Q: The target is a TonB C-terminal domain-containing protein from Stenotrophomonas: MQRIDCLQAATPSEEAEEAVQKAAYVEAIRAQVLAQWVKPYTVHRGQLCPVMIHQAPGGHVIQFKVEAPCEFEAEGMNSLERAVLASSPLPYYGFEQVFSPRIRLRFLAE

The starting minibinder is: NEELDIDWEAMERYVLEGAELWMRDGDLESALAVLQRFVDKLGRYSPGAGERLERRMREVRRRMRERAQ

The two are predicted to dock like this:
């Protein structure tokens, strides 16, 4: 049966398309979150704050968590949470194949 | 479930992975297209990424010229 291998393994072209779709997914999520971020005066250029975002299918944000170490003070951390929650639902349709329930993002202040 | 990093460096890895897979498969047009699509944004926001993608674009174009000759 000439299609058995297609059912079991991705071809190089299919893997390439998935990789590019991941890049596009990353781009879309970042653009949506950053559009919502109002950086407070307490956040200074060069400060880094890693976060974890949990989401359900559909892009609905379930939980936000600041990970250690985070160089932002509490107001900065709160501003990140507000931005992420305001971005819900995150981009989902057209990205189903690359969807992840756990998203890691490091905010670098500019 | 695995975590997905959405940092600029992760975006660069995915773009270069996709380009490499298409180059290996002989689809030089798709490889060049993905590099062109992301080079300006990555170059703006990720130190060194623009030069790394431009270097890969030069390699793809060289192979395209060799194919045509």
């Amino acid at each position: 049966m000439q299609r058995i291998d297609c059912l079991q393994a991705a071809t190089p072209s299919e893997e390439a398309e998935e990789a590019v779709q991941k890049a596009a997914y990353v781009e879309a999520i970042r653009a949506q979150v950053l559009a919502q971020w109002v950086k407070p005066y307490t956040v200074h250029r060069g400060q880094l704050c890693p976060v974890m975002i949990h989401q359900a299918p559909g892009g609905h944000v379930i939980q936000f968590k600041v990970e250690a170490p985070c160089e932002f003070e509490a107001e900065g951390m709160n501003s990140l949470e507000r931005a992420v929650l305001a971005s819900s639902p995150l981009p989902y349709y057209g990205f189903e194949q690359v969807f992840s329930p756990r998203i890691r993002l490091r905010f670098l202040a500019e | 479930n695995e975590e997905l990093d959405i940092d600029w460096e992760a975006m660069e890895r995915y773009v270069l992975e996709g380009a490499e897979l298409w180059m290996r498969d002989g689809d030089l047009e798709s490889a060049l297209a993905v590099l062109q699509r992301f080079v300006d944004k990555l170059g703006r926001y990720s130190p060194g990424a623009g030069e790394r993608l431009e270097r890969r674009m030069r390699e793809v174009r060289r192979r395209m010229r060799e194919r045509a000759q």

A: All structures and effects described here are computed predictions and may not reflect real binding.

Q: Is the target predicted to be bound less tightly after the binder substitutions Glu2→Pro, Glu9→Gln and Glu17→Lys?

A: Yes, far less tightly, so the starting design remains the reference. Pro2 and Lys17 keep the old contacts with target Ser100 and Ala19, respectively. Gln9 loses the salt bridge to target Arg106, and binder Asp7 loses its hydrogen bond to that arginine's backbone, although binder Asp5 gains a bridge there. Removing acids may hurt, but these substitutions cannot be judged separately.

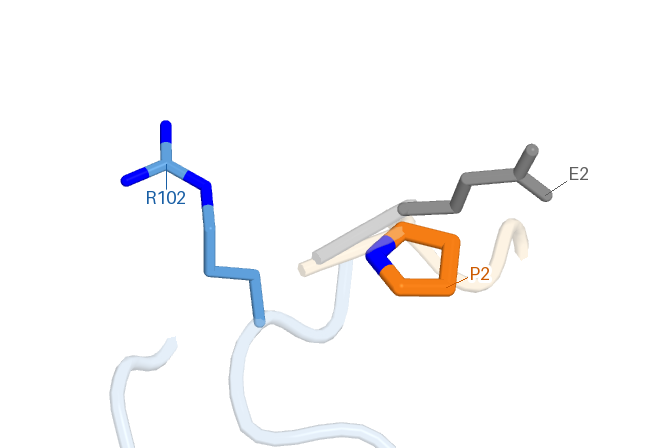
Glu2→Pro near target Arg102, with the old side chain gray, the new one orange and target residues blue. Only one of the repeated predictions is pictured each time, with dashes for its possible hydrogen bonds; the text goes by what most predictions agree on, which may be fewer bonds.

Q: Are Asp7→Tyr, Met11→Val and Trp22→Lys expected to harm or help the complex?

A: They harm it greatly, leaving no reliable modelled arrangement. In the reference, Asp7 pairs with target Arg106, Met11 rests on target Ala23, Val26 and Glu27, and Trp22 covers target Ala16, Glu17 and Val20. Losing the acid, shortening the methionine or charging a nonpolar contact could each be responsible.

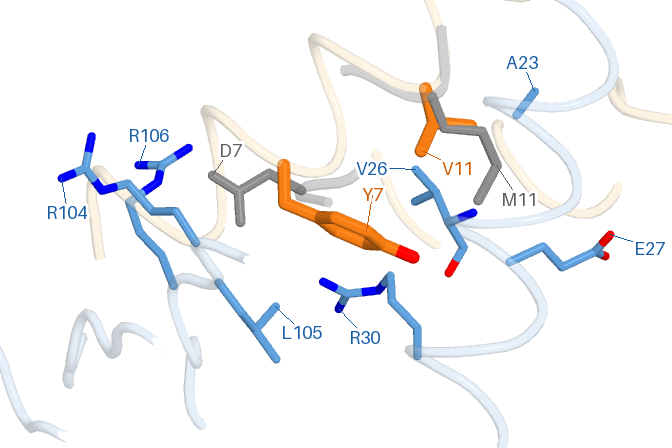
Asp7→Tyr and Met11→Val overlaid on the reference pose, near target Val26, Glu27 and Arg106.

Q: Is predicted binding diminished in the Ile6→Tyr, Tyr14→Phe and Leu21→Trp variant?

A: Yes, sharply, and its placement is uncertain. Ile6 normally nestles among target Val26, Ile29, Ile103 and Leu105, where a tyrosine may not fit. Tyr14 lies on target Lys22, Ala23 and Val26, and Leu21 on target Glu15 and Ala16, so the trouble could also arise along the binder's first helix.

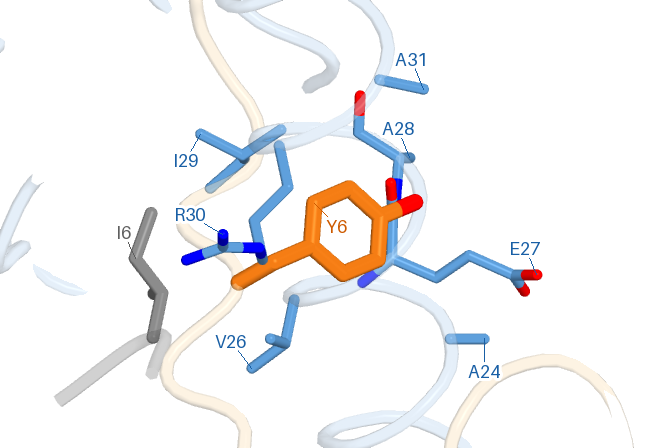
Ile6→Tyr superimposed on the reference pose, beside target Val26, Ile29 and Arg30.

Q: Assess whether Glu3→Asn, Tyr14→Phe and Leu21→Arg damage predicted binding.

A: They do; it suffers badly, with no dependable docking. Glu3, on the binder's short strand, touches target Met52 and Arg102 and forms a salt bridge with target Arg104, which neutral asparagine cannot do. Arg21 also puts a charge where leucine met the target helix. Phe14's share is unknown.

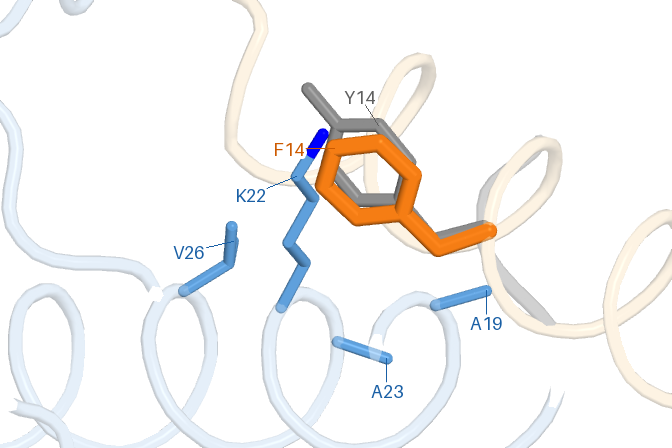
Tyr14→Phe overlaid on the reference pose, near target Lys22, Ala23 and Val26.

Q: Will the modelled grip be looser after Ile6→Val, Asp7→Ser and Tyr14→Asn?

A: Yes, much looser. Val6 preserves the isoleucine's contacts, but Ser7 offers target Arg106 only a hydrogen bond in place of a salt bridge, and Asn14 no longer reaches target Val26. Binder Leu4 gains contact with target Lys22 and Val26, and binder Asp5 bridges to Arg106, apparently without compensating. Positions 7 and 14 are the likelier causes.

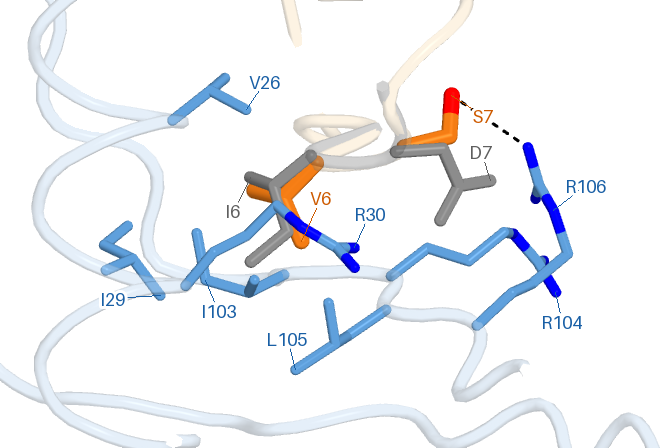
Ile6→Val and Asp7→Ser with target Val26, Ile29, Leu105 and Arg106.

Q: Do the predictions make Leu4→Glu, Tyr14→Leu and Arg37→Tyr harmful or helpful?

A: Very harmful, with no trustworthy complex. Leu4 sits on the binder strand against target Tyr25, Ser100 and Ile103, a largely nonpolar spot where a charge is probably costly. Leu14 also gives up an aromatic ring, while Arg37 only grazed target Val20 and Ala24.

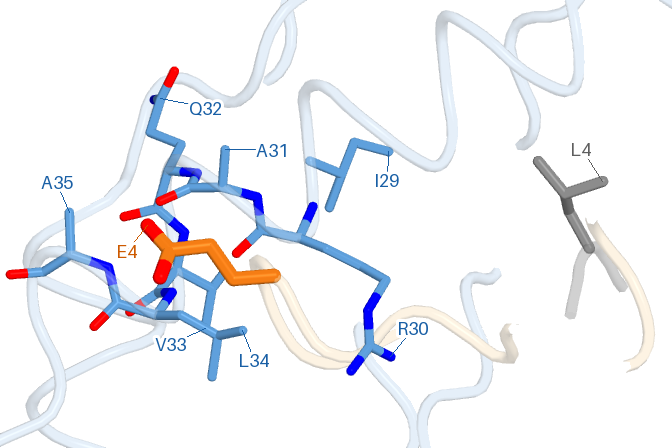
Leu4→Glu laid onto the reference pose, with target Ile29, Arg30 and Val33.

Q: Is computed binding diminished by Asp7→Val alone?

A: Yes, greatly, and the binder finds no convincing position. Asp7, in the loop after the strand, forms a salt bridge with target Arg106 and a hydrogen bond to its backbone. A valine side chain can do neither. This isolated substitution suggests that losing the aspartate also contributes to the earlier losses with tyrosine and serine.

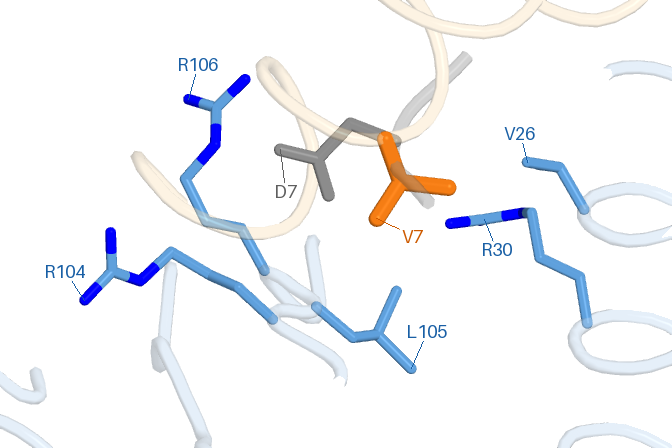
Asp7→Val overlaid on the reference pose, near target Arg104, Leu105 and Arg106.

Q: Assess whether Leu4→Ile damages expected binding.

A: It doesn't; binding is predicted to improve, and this becomes the reference. Ile4 keeps the contacts with target Tyr25, Ser100 and Ile103 and the backbone hydrogen bonds to target Arg102 and Arg104. Binder Glu2 adds backbone pairing with Arg102. Isoleucine branches next to the backbone and favors strands, so it may steady this pairing.

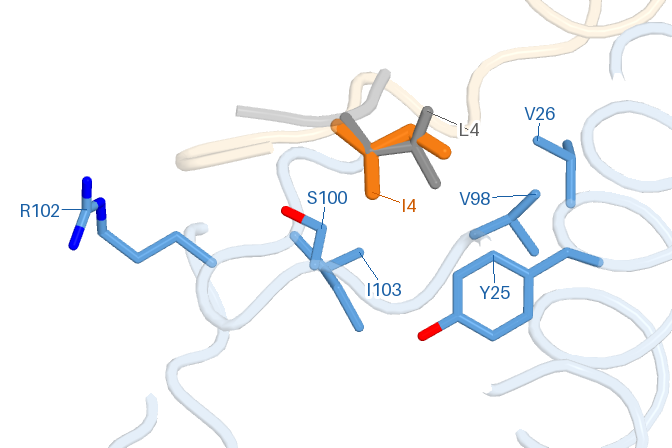
Leu4→Ile among target Tyr25, Ser100, Arg102 and Ile103.

Q: Should we expect a weaker hold after Glu2→Arg, Glu9→Asp and Phe38→Glu?

A: Yes, a far weaker one, with the binding geometry unresolved. In the reference, Glu2 forms a salt bridge with target Arg102, and Phe38 on the second helix leans on target Ala23 and Glu27. Both replacements could bring like charges together. Glu9 only brushes target Arg106 here, making it a weaker suspect.

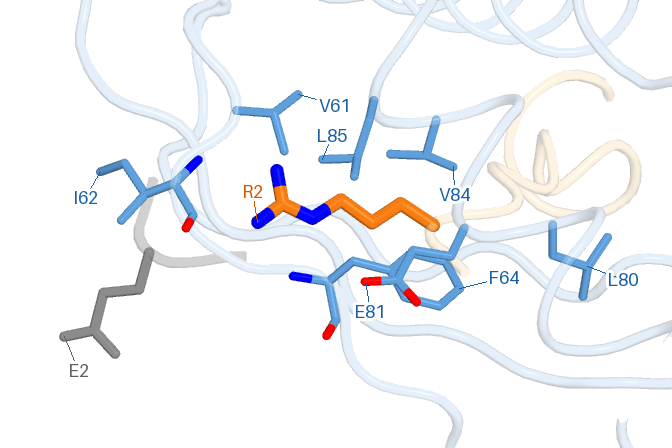
Glu2→Arg superimposed on the reference pose, with target Ile62, Phe64 and Glu81.

Q: Are Ile4→Asp, Glu17→Asp and Arg37→Gln harmful or helpful to the modelled complex?

A: Strongly harmful; no clear docking emerges. Aspartate is charged and a poor strand former, so it seems ill-suited to Ile4's place against target Tyr25 and Ile103. Binder Glu17 touches only target Ala19, and Arg37 skims the target helix, though neither substitution can be cleared.

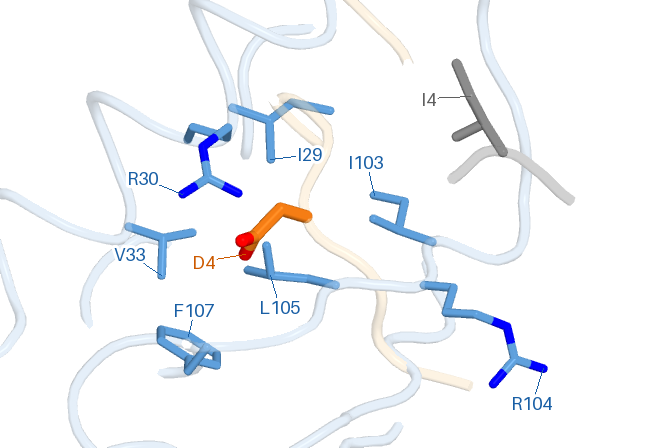
Ile4→Asp laid onto the reference pose, near target Ile29, Ile103 and Leu105.

Q: Is predicted binding diminished in the Ile4→Phe variant?

A: Yes, severely, and its placement is unreliable. Phenylalanine is hydrophobic too, so that property alone is insufficient. The space by target Tyr25, Ser100 and Ile103 accepts leucine and isoleucine but may be too cramped for a rigid ring.

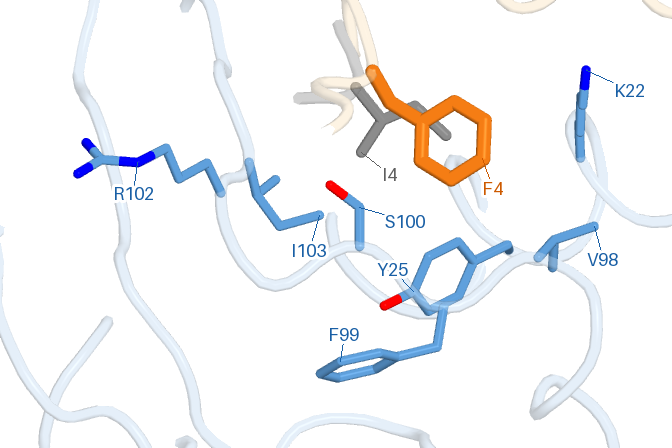
Ile4→Phe beside target Tyr25, Ser100 and Ile103.

Q: Assess whether Ile4→Arg, Asp5→Thr and Asp7→Asn damage computed binding.

A: They do; it suffers heavily, and no credible arrangement remains. Arg4 puts a long, positive side chain on a strand that pairs with target Arg102 and Arg104, while Asn7 cannot keep the salt bridge to target Arg106. Asp5 had only marginal contact with target Val26 and Arg104. The shift toward positive charge probably suits this arginine-rich edge poorly.

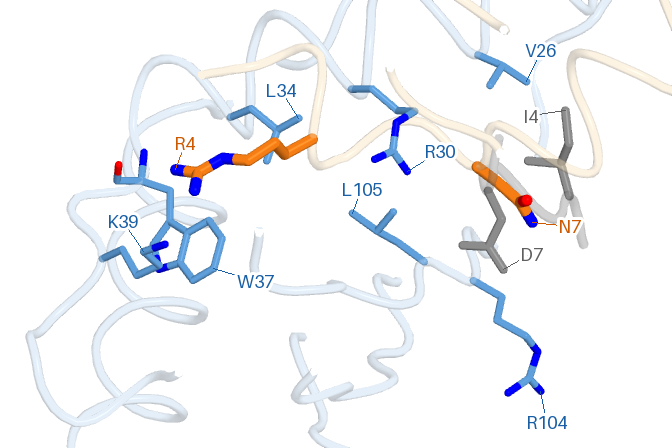
Ile4→Arg and Asp7→Asn overlaid on the reference pose, near target Arg30, Arg104 and Leu105.

Q: Is the target expected to be bound less tightly after Ile6→Val, Trp22→Phe and Arg44→Ala?

A: No, more tightly, and all three enter the reference. Val6 retains the nonpolar cluster and its backbone hydrogen bonds to target Arg30 and Arg104. Phe22 still covers target Ala16 and Glu17 but leaves Val20, and position 44 has no lasting contact either way. Binder Phe38 gains target Ala24, while binder Met11 loses target Ala23. These small shifts don't explain the gain or identify its source.

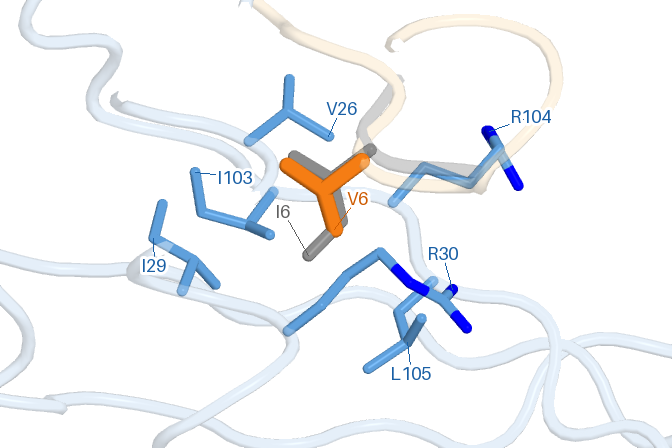
Ile6→Val among target Val26, Ile29, Ile103 and Leu105.

Q: Are Trp8→Met, Tyr14→Phe and Tyr45→His predicted to be harmful or helpful?

A: Helpful, so they are carried forward. Met8 settles against target Arg30, which Trp8 only grazes in the preceding reference, while His45 gives up the tyrosine's contact there. Phe14 keeps target Lys22, Ala23 and Val26, and binder Ile4 loses target Ile103. Flexible methionine may fit the arginine better, but the credit belongs to the set. Phe14 is evidently acceptable in this setting, despite appearing in earlier losing rounds.

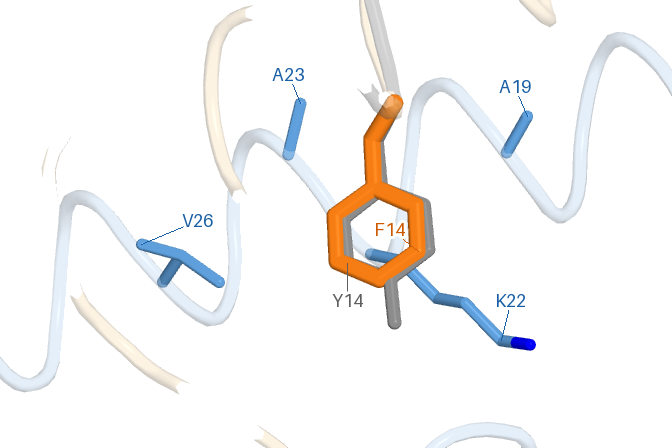
Tyr14→Phe against target Lys22, Ala23 and Val26.

Q: Is modelled binding diminished with Asn1→Arg, Phe14→Tyr and Val15→Leu?

A: Yes, substantially. Tyr14 keeps the ring's contacts, Arg1 adds a backbone hydrogen bond to target Arg102, and Leu15 presses more fully on target Ala23. Binder Met11 regains Ala23 and Ile4 regains target Ile103, but binder Phe38 loses Ala23 and Val6 loses its hydrogen bond to target Arg30. The larger leucine might displace its neighbors, though the cause is unresolved.

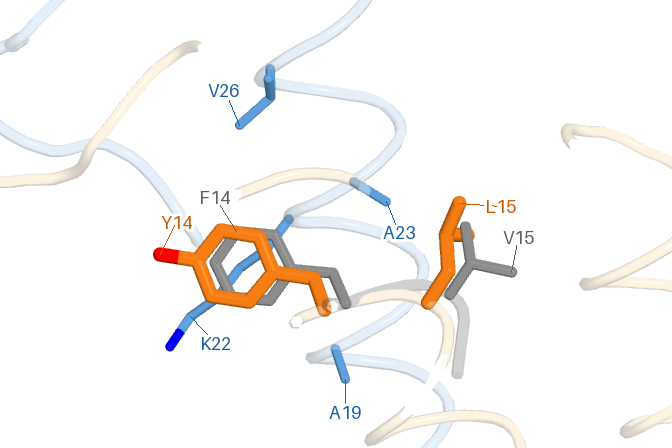
Phe14→Tyr and Val15→Leu near target Ala19, Lys22, Ala23 and Val26.

Q: Assess whether Met11→Phe, Phe22→Asn and Val34→Leu damage predicted binding.

A: They do; it falls steeply, and the docking becomes uncertain. Met11 lies on target Val26 and Glu27, Phe22 on target Ala16 and Glu17, and Val34 on target Val20. Added bulk at 11 or 34 could wedge the helices apart, while Asn22 removes a broad nonpolar surface.

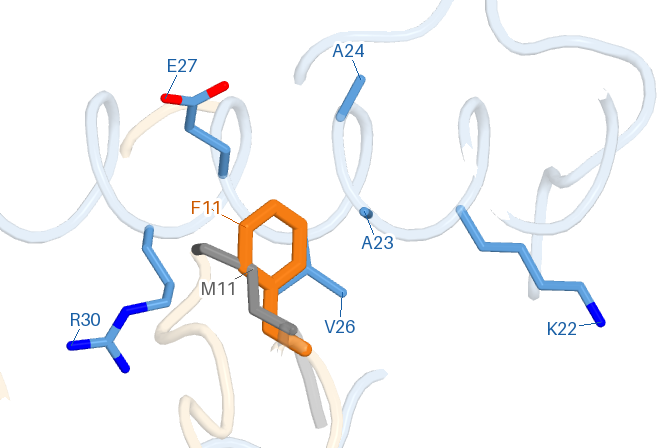
Met11→Phe superimposed on the reference pose, near target Ala23, Val26 and Glu27.

Q: Will the computed hold be weaker after Ile4→Glu, Phe14→Tyr and Glu17→Val?

A: Yes, far weaker. Glu4 maintains the backbone pairing but loses contact with target Tyr25 and Ser100, suggesting that pairing alone is not enough. Tyr14 keeps the same partners, Val17 hardly reaches target Ala19, and binder Asp25 gains a hydrogen bond to target Ser13. Position 4 is a plausible cause, but it is not isolated.

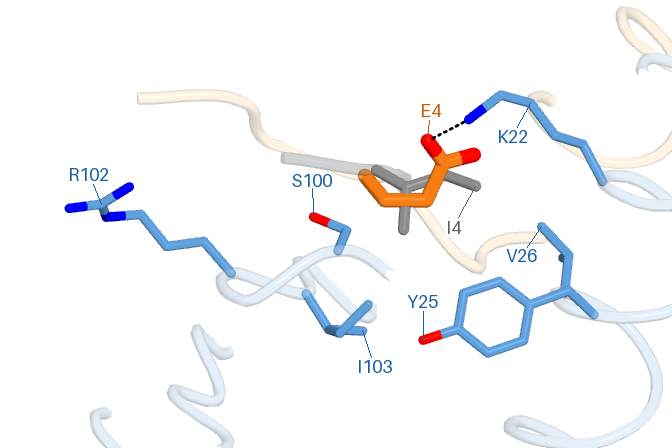
Ile4→Glu beside target Tyr25, Ser100 and Ile103.

Q: Is Glu2→Gln harmful or helpful to the predicted complex?

A: Neither; it is roughly neutral, and the reference stays. Glu2 now makes only glancing contact with target Pro101 and Arg102, whereas Gln2 forms backbone hydrogen bonds with target Ser100 and Arg102. These bring no clear benefit, and the charge seems dispensable here.

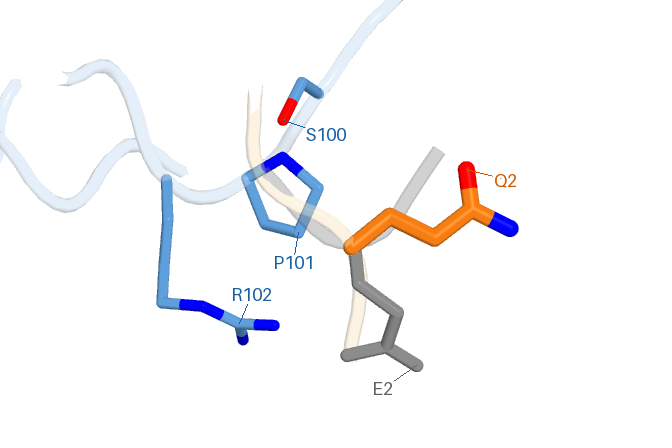
Glu2→Gln near target Ser100, Pro101 and Arg102.

Q: Which design is best overall?

A: The one carrying Leu4→Ile, Ile6→Val, Trp8→Met, Tyr14→Phe, Trp22→Phe, Arg44→Ala and Tyr45→His. It is predicted to bind far better than the start, with a confidently modelled interface.

Its sequence is: NEEIDVDMEAMERFVLEGAELFMRDGDLESALAVLQRFVDKLGAHSPGAGERLERRMREVRRRMRERAQ

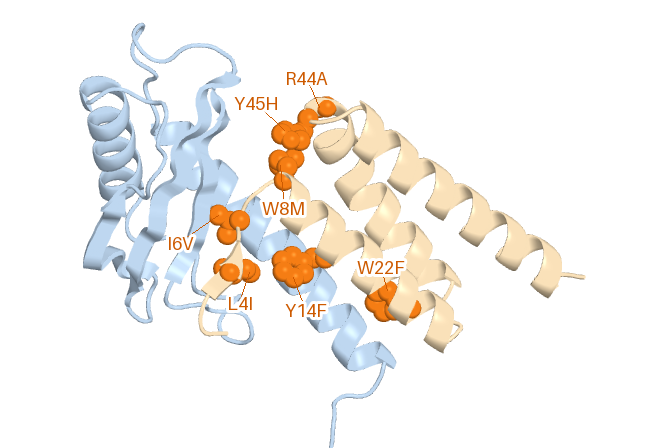
The whole final complex, with the target pale blue, the binder pale orange and side chains that differ from the start as orange spheres.

Q: What does this target want from a binder?

A: The predictions favor a short strand whose backbone pairs with target Arg102 and Arg104, with acids at binder positions 3, 5 and 7 facing target Arg104 and Arg106. Asp7 has the firmest support. They also favor compact aliphatic side chains: isoleucine at 4 against target Tyr25, and valine or isoleucine at 6 among target Val26, Ile29, Ile103 and Leu105.

Along the target helix, the best model uses methionines at binder positions 8 and 11, aromatic rings at 14, 22 and 38, Leu21 and Val34, with binder Lys41 bridging to target Glu27. The case for these is less direct, since they change only in combinations or not at all.

The predictions most clearly disfavor phenylalanine at 4 and valine at 7. Combined substitutions also argue against charge at 4, a bulky ring at 6, extra positive charge near the target's arginines, and polar replacements for the rings on the binder's helices.